Recognition of a molybdopterin synthase sulfur carrier subunit by a nanobody

The target was the sulfur carrier subunit of molybdopterin synthase from a Vulcanimicrobiota bacterium, a small protein of the kind that delivers sulfur during molybdenum cofactor synthesis. Its site combined strand, helix and loops with a stretch near the C terminus. Nothing here rests on binding measurements; every structure and effect was predicted.

Target sequence: MRRISSDEAHGFPPDVWYMLEPNMKVTVRFFASHREATGCASYGADVPHGACAADVLSQLCETFPRLQPLAHNAAFAINQTQVAPASPLHDGDELAVLPPMAGG

Starting nanobody sequence: QVQLQESGGGLVQAGGSLRLSCAASGSTSLIEGMGWYRQAPGKQREFVAISLFRDTIYAGSVKGRFTISRDNAKNTVYLQMNSLEPEDTAVYYCNVLRGDVNYWGQGTQVTVSA

Here is the predicted structure of the unmutated complex.
């Protein structure tokens, strides 16, 4: 995480510098009904440090409201490996949002 | 409806290799993904691998040892299983994802002896 001092905020009010705090960059891949709901196969997301796979999808529901009914049952992969919804992301990861998978 | 025909299972020694095949027929337009699950005796069915268009996704326990591939012209998915371990013993089920619906084959037995 890169910190920005108040002097580096370029004249912004102090409470605005918080909005400049660095996020992670995650590439999100959509398939099946999730791709239909977003209209894209791939999306670059800026997410807070510490976000897990489920957090990213929750944030994207604000950007793509049609994802909302699909979010509860989504499965996830990070960098082509299936993961649990609570699995953490790191900067530069690729997150695949998948339709529900059997076998739990 | 989608019909699935699996082949390639059998008995192999630990460290060996097998290649599974699964051909889909019937209503094969709009197939999103083709893949594999497995079920060991007394355990729940677990995900192994899936090919989603040009992407592949693996369970962590098989990544690096198993390779999934797909021939879209034949609606056929393959699973190359290398460095097999006794823990890989299971019935392997072909899976097709079409319109968010999973279709299943009857399964093929893979047995890995110590």
């Amino acid at each position: 995480m890169r910190r920005i001092s108040s002097d580096e905020a370029h004249g912004f009010p102090p409470d605005v510098w918080y909005m400049l705090e660095p996020n992670m960059k995650v590439t999100v891949r959509f398939f099946a009904s999730h791709r239909e709901a977003t209209g894209c196969a791939s999306y670059g997301a800026d997410v807070p440090h510490g976000a897990c796979a489920a957090d990213v999808l929750s944030q994207l529901c604000e950007t793509f409201p049609r994802l909302q009914p699909l979010a509860h049952n989504a499965a996830f992969a990070i960098n082509q490996t299936q993961v649990a919804p609570a699995s953490p992301l790191h900067d530069g990861d690729e997150l695949a949002v998948l339709p529900p998978m059997a076998g739990g | 409806q989608v019909q699935l025909q699996e082949s390639g299972g059998g008995l192999v020694q630990a460290g060996g290799s097998l290649r599974l095949s699964c051909a889909a027929s019937g209503s094969t337009s709009l197939i999103e993904g083709m893949g594999w699950y497995r079920q060991a005796p007394g355990k729940q069915r677990e995900f192994v691998a899936i090919s989603l268009f040009r992407d592949t996704i693996y369970a962590g326990s098989v990544k690096g040892r198993f390779t999934i591939s797909r021939d879209n012209a034949k609606n056929t998915v393959y699973l190359q299983m290398n460095s097999l371990e006794p823990e890989d013993t299971a019935v392997y089920y072909c899976n097709v994802l079409r319109g968010d619906v999973n279709y299943w084959g009857q399964g093929t037995q893979v047995t890995v002896s110590a």

Numbering runs sequentially along each chain and follows no antibody scheme. In the starting model, the binder's CDR2 lay against the target's Arg29, Phe31, Ala77, Gln80, Gln82 and Leu98. CDR1 touched target Ala32, CDR3 reached Ser33 and Pro99, and the framework met Asn79 to Gln82, Met101 and Ala102. Each variant was built on, and compared with, the best design so far, here called the working design. All mutations were in the binder.

The modeled complex suggested that Asn102 to His, in CDR3, tightened binding greatly. Asparagine had only grazed the target's Pro100, whereas histidine hydrogen-bonded to its backbone and packed on target Ala102. The ring probably helped by offering a polar edge and a flat face together. Binder Glu32 also gained contact with target Phe31, and binder Asp100 a bond to the Ser33 backbone. This variant became the working design.

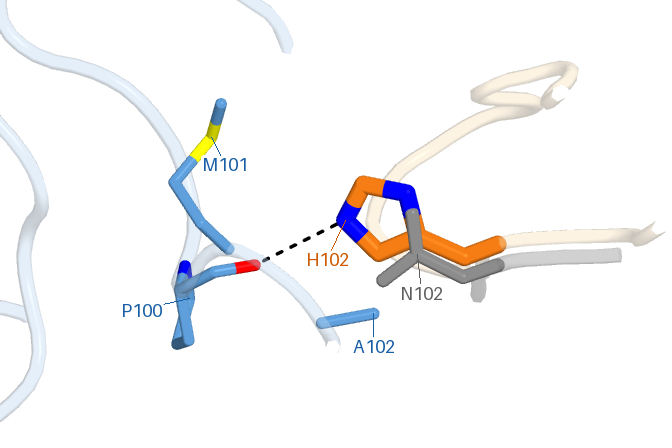
Asn102 to His beside target Pro100, Met101 and Ala102, with the old side chain gray, the new one orange and target residues blue. Throughout, dashed lines are the polar contacts of just the one model drawn; a bond that most other predictions lack is treated as absent in the text.

For Glu32 to Asp, in CDR1, predicted binding was essentially unchanged. Glutamate had packed on the target's Phe31 and Ala32, bonded to the Ala32 backbone and formed a salt bridge with Arg35. The shorter aspartate kept only the Ala32 packing, so the other contacts seemed dispensable when the charge was retained. The working design kept Glu32.

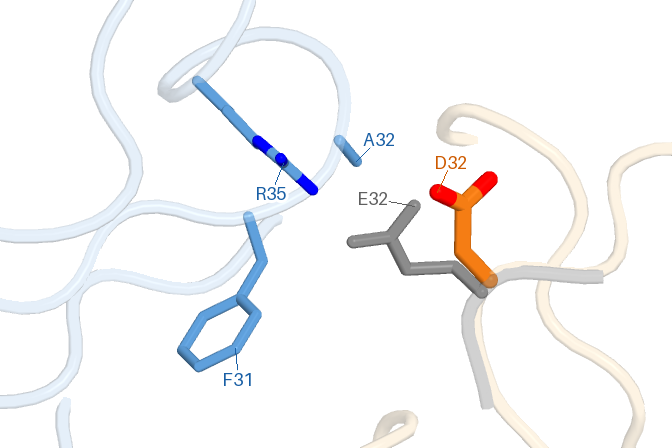
Glu32 to Asp with target Phe31, Ala32 and Arg35.

As a variant of the working design, Thr56 to Ser in CDR2 was predicted to bind about equally well. Threonine had scarcely met the target's Gln80, while serine reached it through a backbone hydrogen bond. Such a bond needs no particular side chain, and threonine's methyl group apparently mattered little. The mutation was not kept.

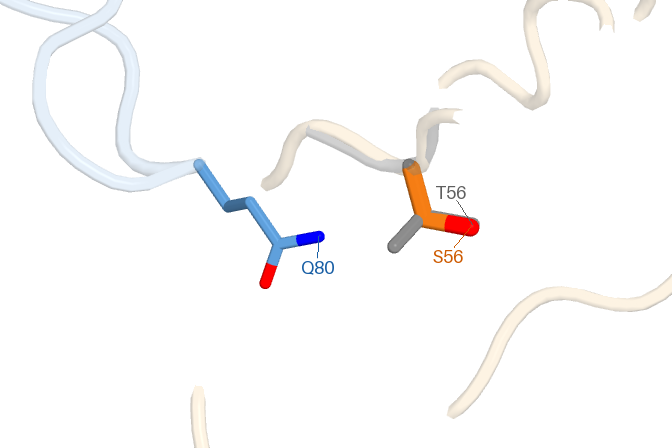
Thr56 to Ser with target Gln80.

Modeling indicated that Asp55 to Glu, also in CDR2, loosened binding. Both acids formed a salt bridge with the target's Arg29, packed on Phe31 and lay near the like charge of Glu94. Those contacts did not explain the decline, although binder Glu32 lost its hold on Phe31. The longer side chain may have fitted less comfortably, and Asp55 stayed.

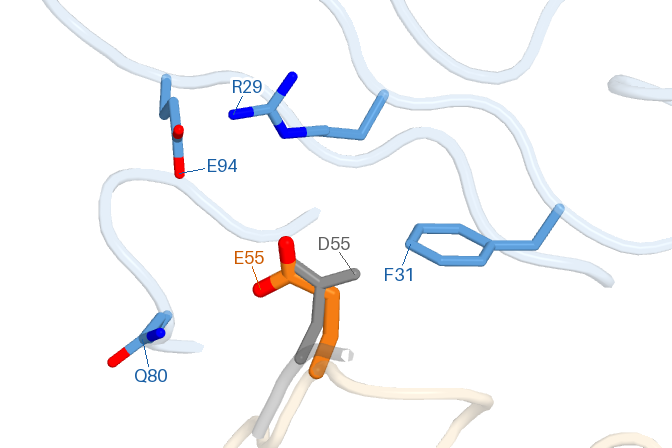
Asp55 to Glu with target Arg29, Phe31, Gln80 and Glu94.

With Asp100 to Glu, in CDR3, predicted binding went down. Aspartate had hydrogen-bonded to both the side chain and backbone of the target's Ser33 and packed on Pro99; glutamate kept just the side-chain bond. Binder Glu32 also lost its Phe31, Arg35 and Ala32 backbone contacts. Since the charge was the same, length was the likely problem. Asp100 was retained.

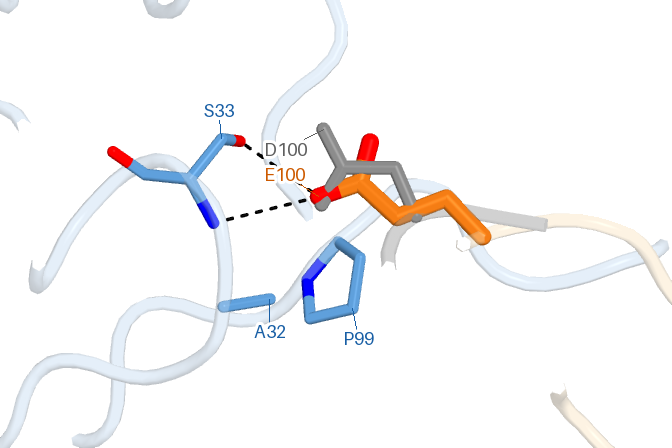
Asp100 to Glu with target Ala32, Ser33 and Pro99.

The variant combining Asp55 to Glu with His102 to Asn was a much weaker binder in prediction. Glu55 again matched aspartate's contacts. Asn102 held the bond to the target's Pro100 backbone but no longer packed on Ala102. Binder Phe53 gained contact with target Phe31, while binder Glu32 lost that contact and its Ala32 backbone bond. The drop exceeded that for Glu55 alone, consistent with a contribution from the histidine ring. Neither mutation was kept.

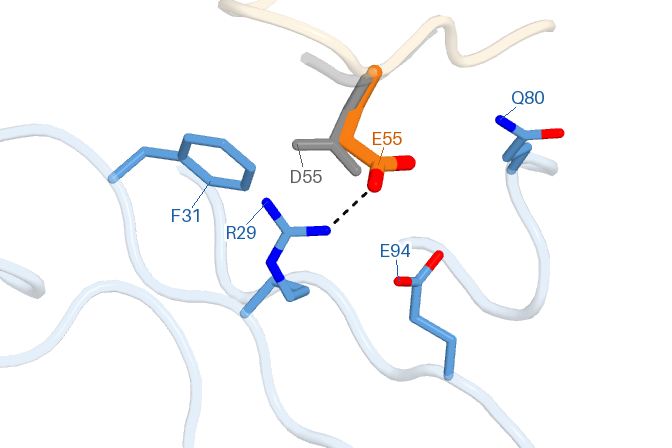
Asp55 to Glu with target Arg29, Phe31, Gln80 and Glu94.

The calculations suggested that Asp55 to Asn together with Ile57 to Glu, both in CDR2, loosened binding severely. No reliable pose emerged, so new contacts could not be assigned. The pair removed the charge facing the target's Arg29 and put an acid where isoleucine had packed among Ala77, Gln80, Gln82 and Leu98. Either could have been costly, and both were discarded.

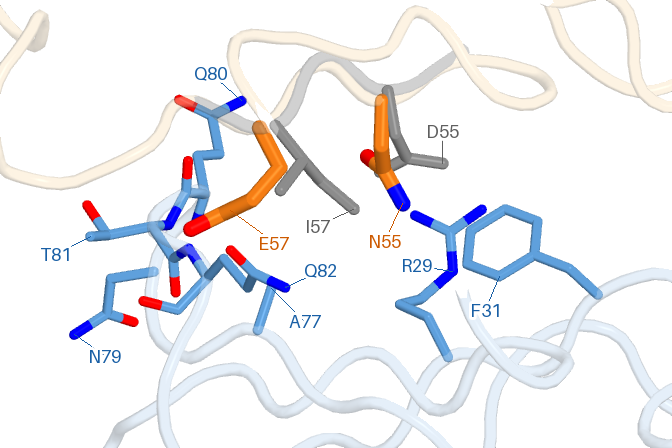
Ile57 to Glu and Asp55 to Asn, overlaid on the earlier design's pose, with target Arg29, Phe31, Ala77 and Asn79 to Gln82.

For Leu97 to Trp with His102 to Val, both in CDR3, predicted binding fell steeply. Tryptophan kept leucine's packing on the target's Pro99 and added Met101, but valine made no lasting contact where histidine had held Pro100 and Ala102. Binder Glu32 also lost its Phe31, Arg35 and Ala32 backbone contacts. Losing histidine plausibly contributed, though tryptophan's own effect remained unknown. The pair was dropped.

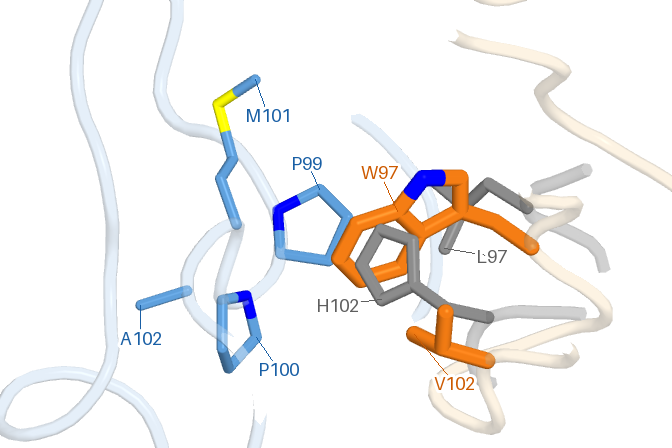
Leu97 to Trp and His102 to Val with target Pro99, Pro100, Met101 and Ala102.

The variant carrying Glu32 to Val was expected to be a far weaker binder. Its placement on the target was too uncertain to describe. Valine is branched and nonpolar, and cannot pair with the target's Arg35 as glutamate had. Because aspartate had been tolerated, this position appeared to prefer an acid. The working design was unchanged.

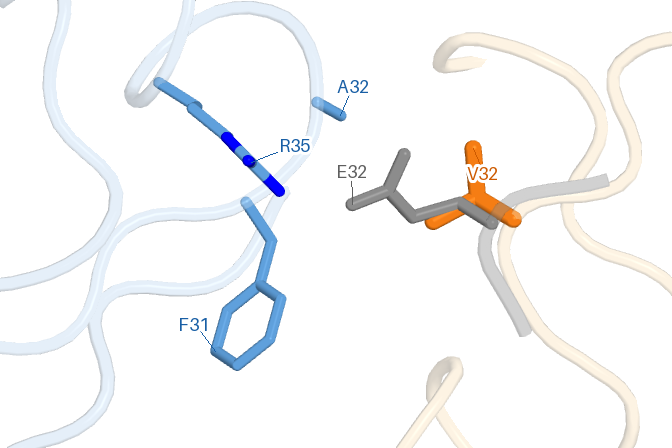
Glu32 to Val with target Phe31, Ala32 and Arg35.

The modeled complex suggested that Glu32 to Asp together with Phe53 to Asp, in CDR2, tightened binding. Phenylalanine had made no persistent contact, whereas Asp53 packed on the target's Phe31 and formed a salt bridge with Arg35. Asp32 gave up glutamate's Phe31 contact and backbone bond but kept Ala32 and Arg35. Since Asp32 alone had been neutral, the gain probably came from the new acid beside the arginine, perhaps with help from its partner. Both mutations entered the working design.

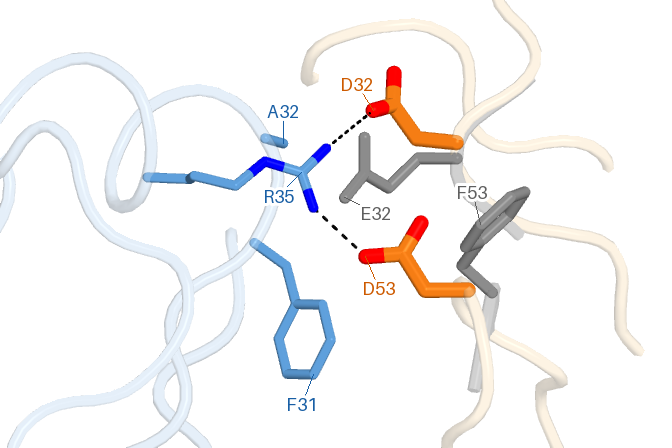
Glu32 to Asp and Phe53 to Asp with target Phe31, Ala32 and Arg35.

With Asp32 to Asn and Asp100 to Pro, predicted binding declined. The neutral asparagine lost the salt bridge to the target's Arg35 and only brushed Ala32. Proline, which has no polar side chain, kept none of aspartate's contacts with target Ser33 and Pro99. The two effects could not be separated, and both aspartates stayed.

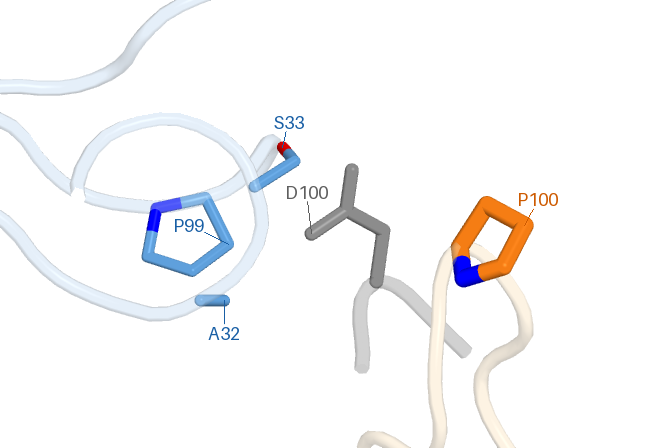
Asp100 to Pro with target Ala32, Ser33 and Pro99.

As a variant of the working design, Asp100 to Tyr was a weaker predicted binder. The ring packed on the target's Ser33 and reached Leu70, but the hydrogen bonds to Ser33 and the Pro99 contact disappeared. Added surface apparently did not replace a short polar group. Tyrosine was not adopted.

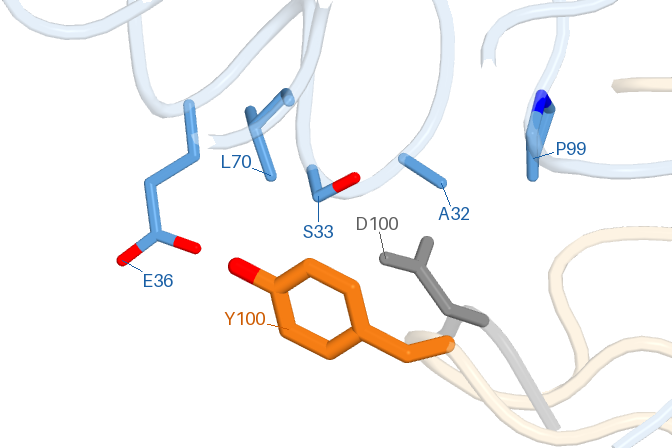
Asp100 to Tyr with target Ala32, Ser33, Glu36, Leu70 and Pro99.

Modeling indicated that Asp55 to Ile with Asp100 to Thr loosened binding. Isoleucine packed on the target's Arg29, Phe31 and Gln80, shedding the like-charge approach to Glu94 but also the salt bridge. Threonine made only glancing contact with target Ser33, where aspartate had bonded. Either lost polar interaction might have accounted for the decline, and neither mutation was kept.

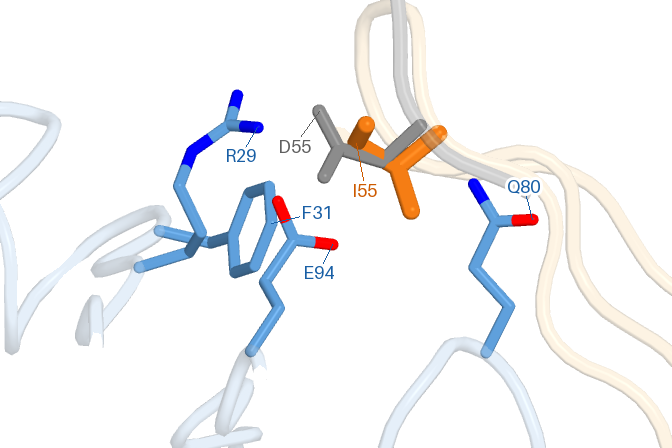
Asp55 to Ile with target Arg29, Phe31, Gln80 and Glu94.

For Asp32 to Tyr, predicted binding dropped sharply. Tyrosine packed on the target's Phe31 as well as Ala32 and exchanged the Arg35 salt bridge for a hydrogen bond. Meanwhile binder Asp53 lost contact with Phe31, and binder Asp100 with Pro99. The bulky, uncharged ring may have unsettled its neighbors, and Asp32 remained.

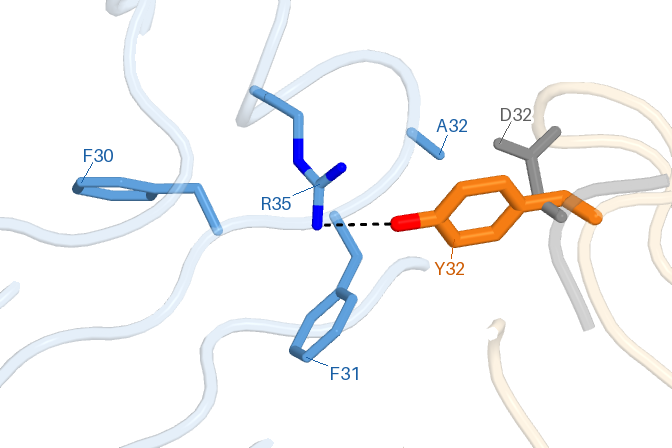
Asp32 to Tyr with target Phe30, Phe31, Ala32 and Arg35.

Thr56 to Ser, now in the newer working design, gave about as effective a binder in prediction. Serine again turned a marginal contact with the target's Gln80 into a backbone hydrogen bond. Binder Asp100 lost its Ser33 backbone bond and Pro99 packing without evident net cost. Threonine was retained.

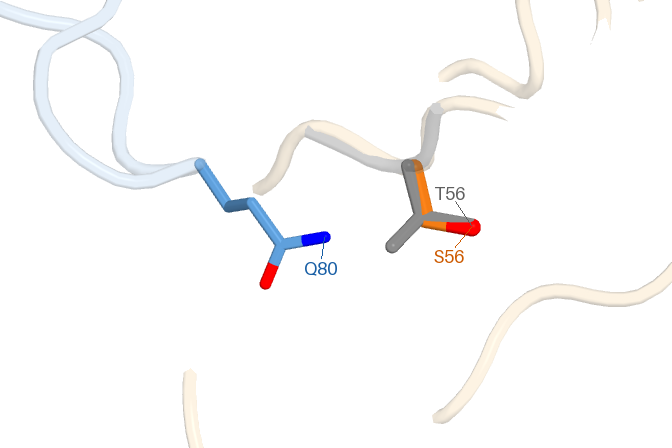
Thr56 to Ser with target Gln80.

The modeled complex suggested that Leu97 to Tyr tightened binding. Both residues packed on the target's Pro99, and binder Leu52 now joined in. Aromatic rings often stack well on proline, which may explain the gain. The contacts alone did not, since binder Asp32 lost its Arg35 salt bridge and binder Asp100 its Ser33 backbone bond and Pro99 packing. Tyr97 was carried forward.

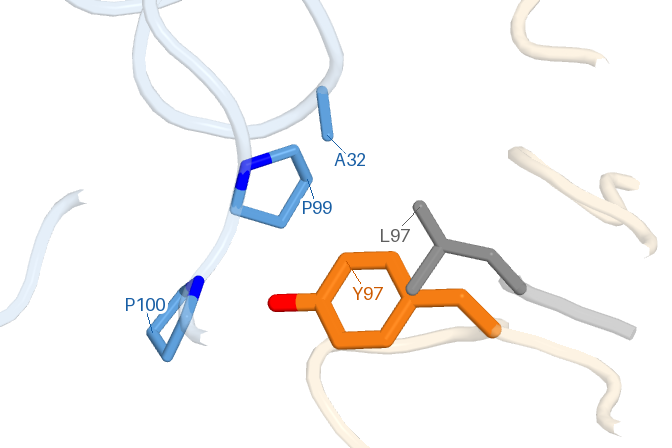
Leu97 to Tyr with target Ala32, Pro99 and Pro100.

That variant was the best overall, carrying Glu32 to Asp, Phe53 to Asp, Leu97 to Tyr and Asn102 to His. It had a confidently modeled interface and was predicted to bind far better than the starting nanobody.

Final sequence: QVQLQESGGGLVQAGGSLRLSCAASGSTSLIDGMGWYRQAPGKQREFVAISLDRDTIYAGSVKGRFTISRDNAKNTVYLQMNSLEPEDTAVYYCNVYRGDVHYWGQGTQVTVSA

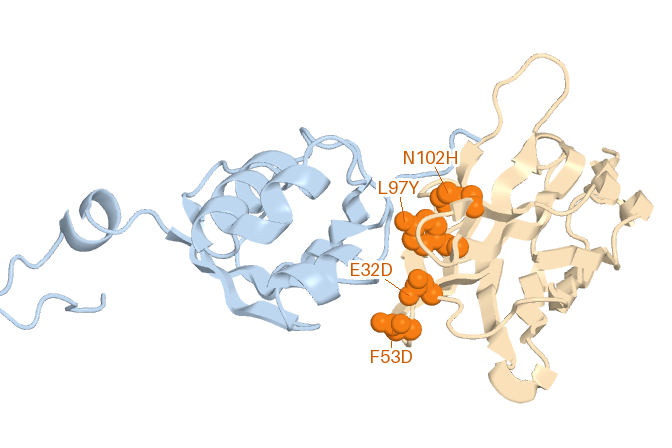
The final complex, with the target pale blue, the binder pale orange and side chains that differ from the start as orange spheres.

The predictions favored short acids facing the target's Arg29 to Arg35 segment: binder Asp55 at Arg29, Asp53 at Arg35, Asp100 at Ser33, and either aspartate or glutamate at position 32. Along the target's C-terminal stretch they favored rings, with binder Tyr97 on Pro99 and His102 against Pro100 and Ala102. Binder position 56 accepted threonine or serine.

The rest of the modeled interface relied on binder Ile57 packing near target Ala77 and Leu98, the Tyr58 backbone pairing with Gln80 and Gln82, and Leu52 touching Phe31 and Pro99. Framework residues Tyr37, Phe47, Lys63 and Trp104 completed it. None of these binder residues was mutated alone, so their side-chain needs remained inferences.

The predictions disfavored lengthening the acids at binder positions 55 and 100, placing valine or tyrosine at 32 or tyrosine at 100, and giving up His102. Paired mutations that removed the charge at 55, including one that put an acid at 57, also fared poorly. Overall, they favored matching charge and side-chain length to the site over simply adding contact surface.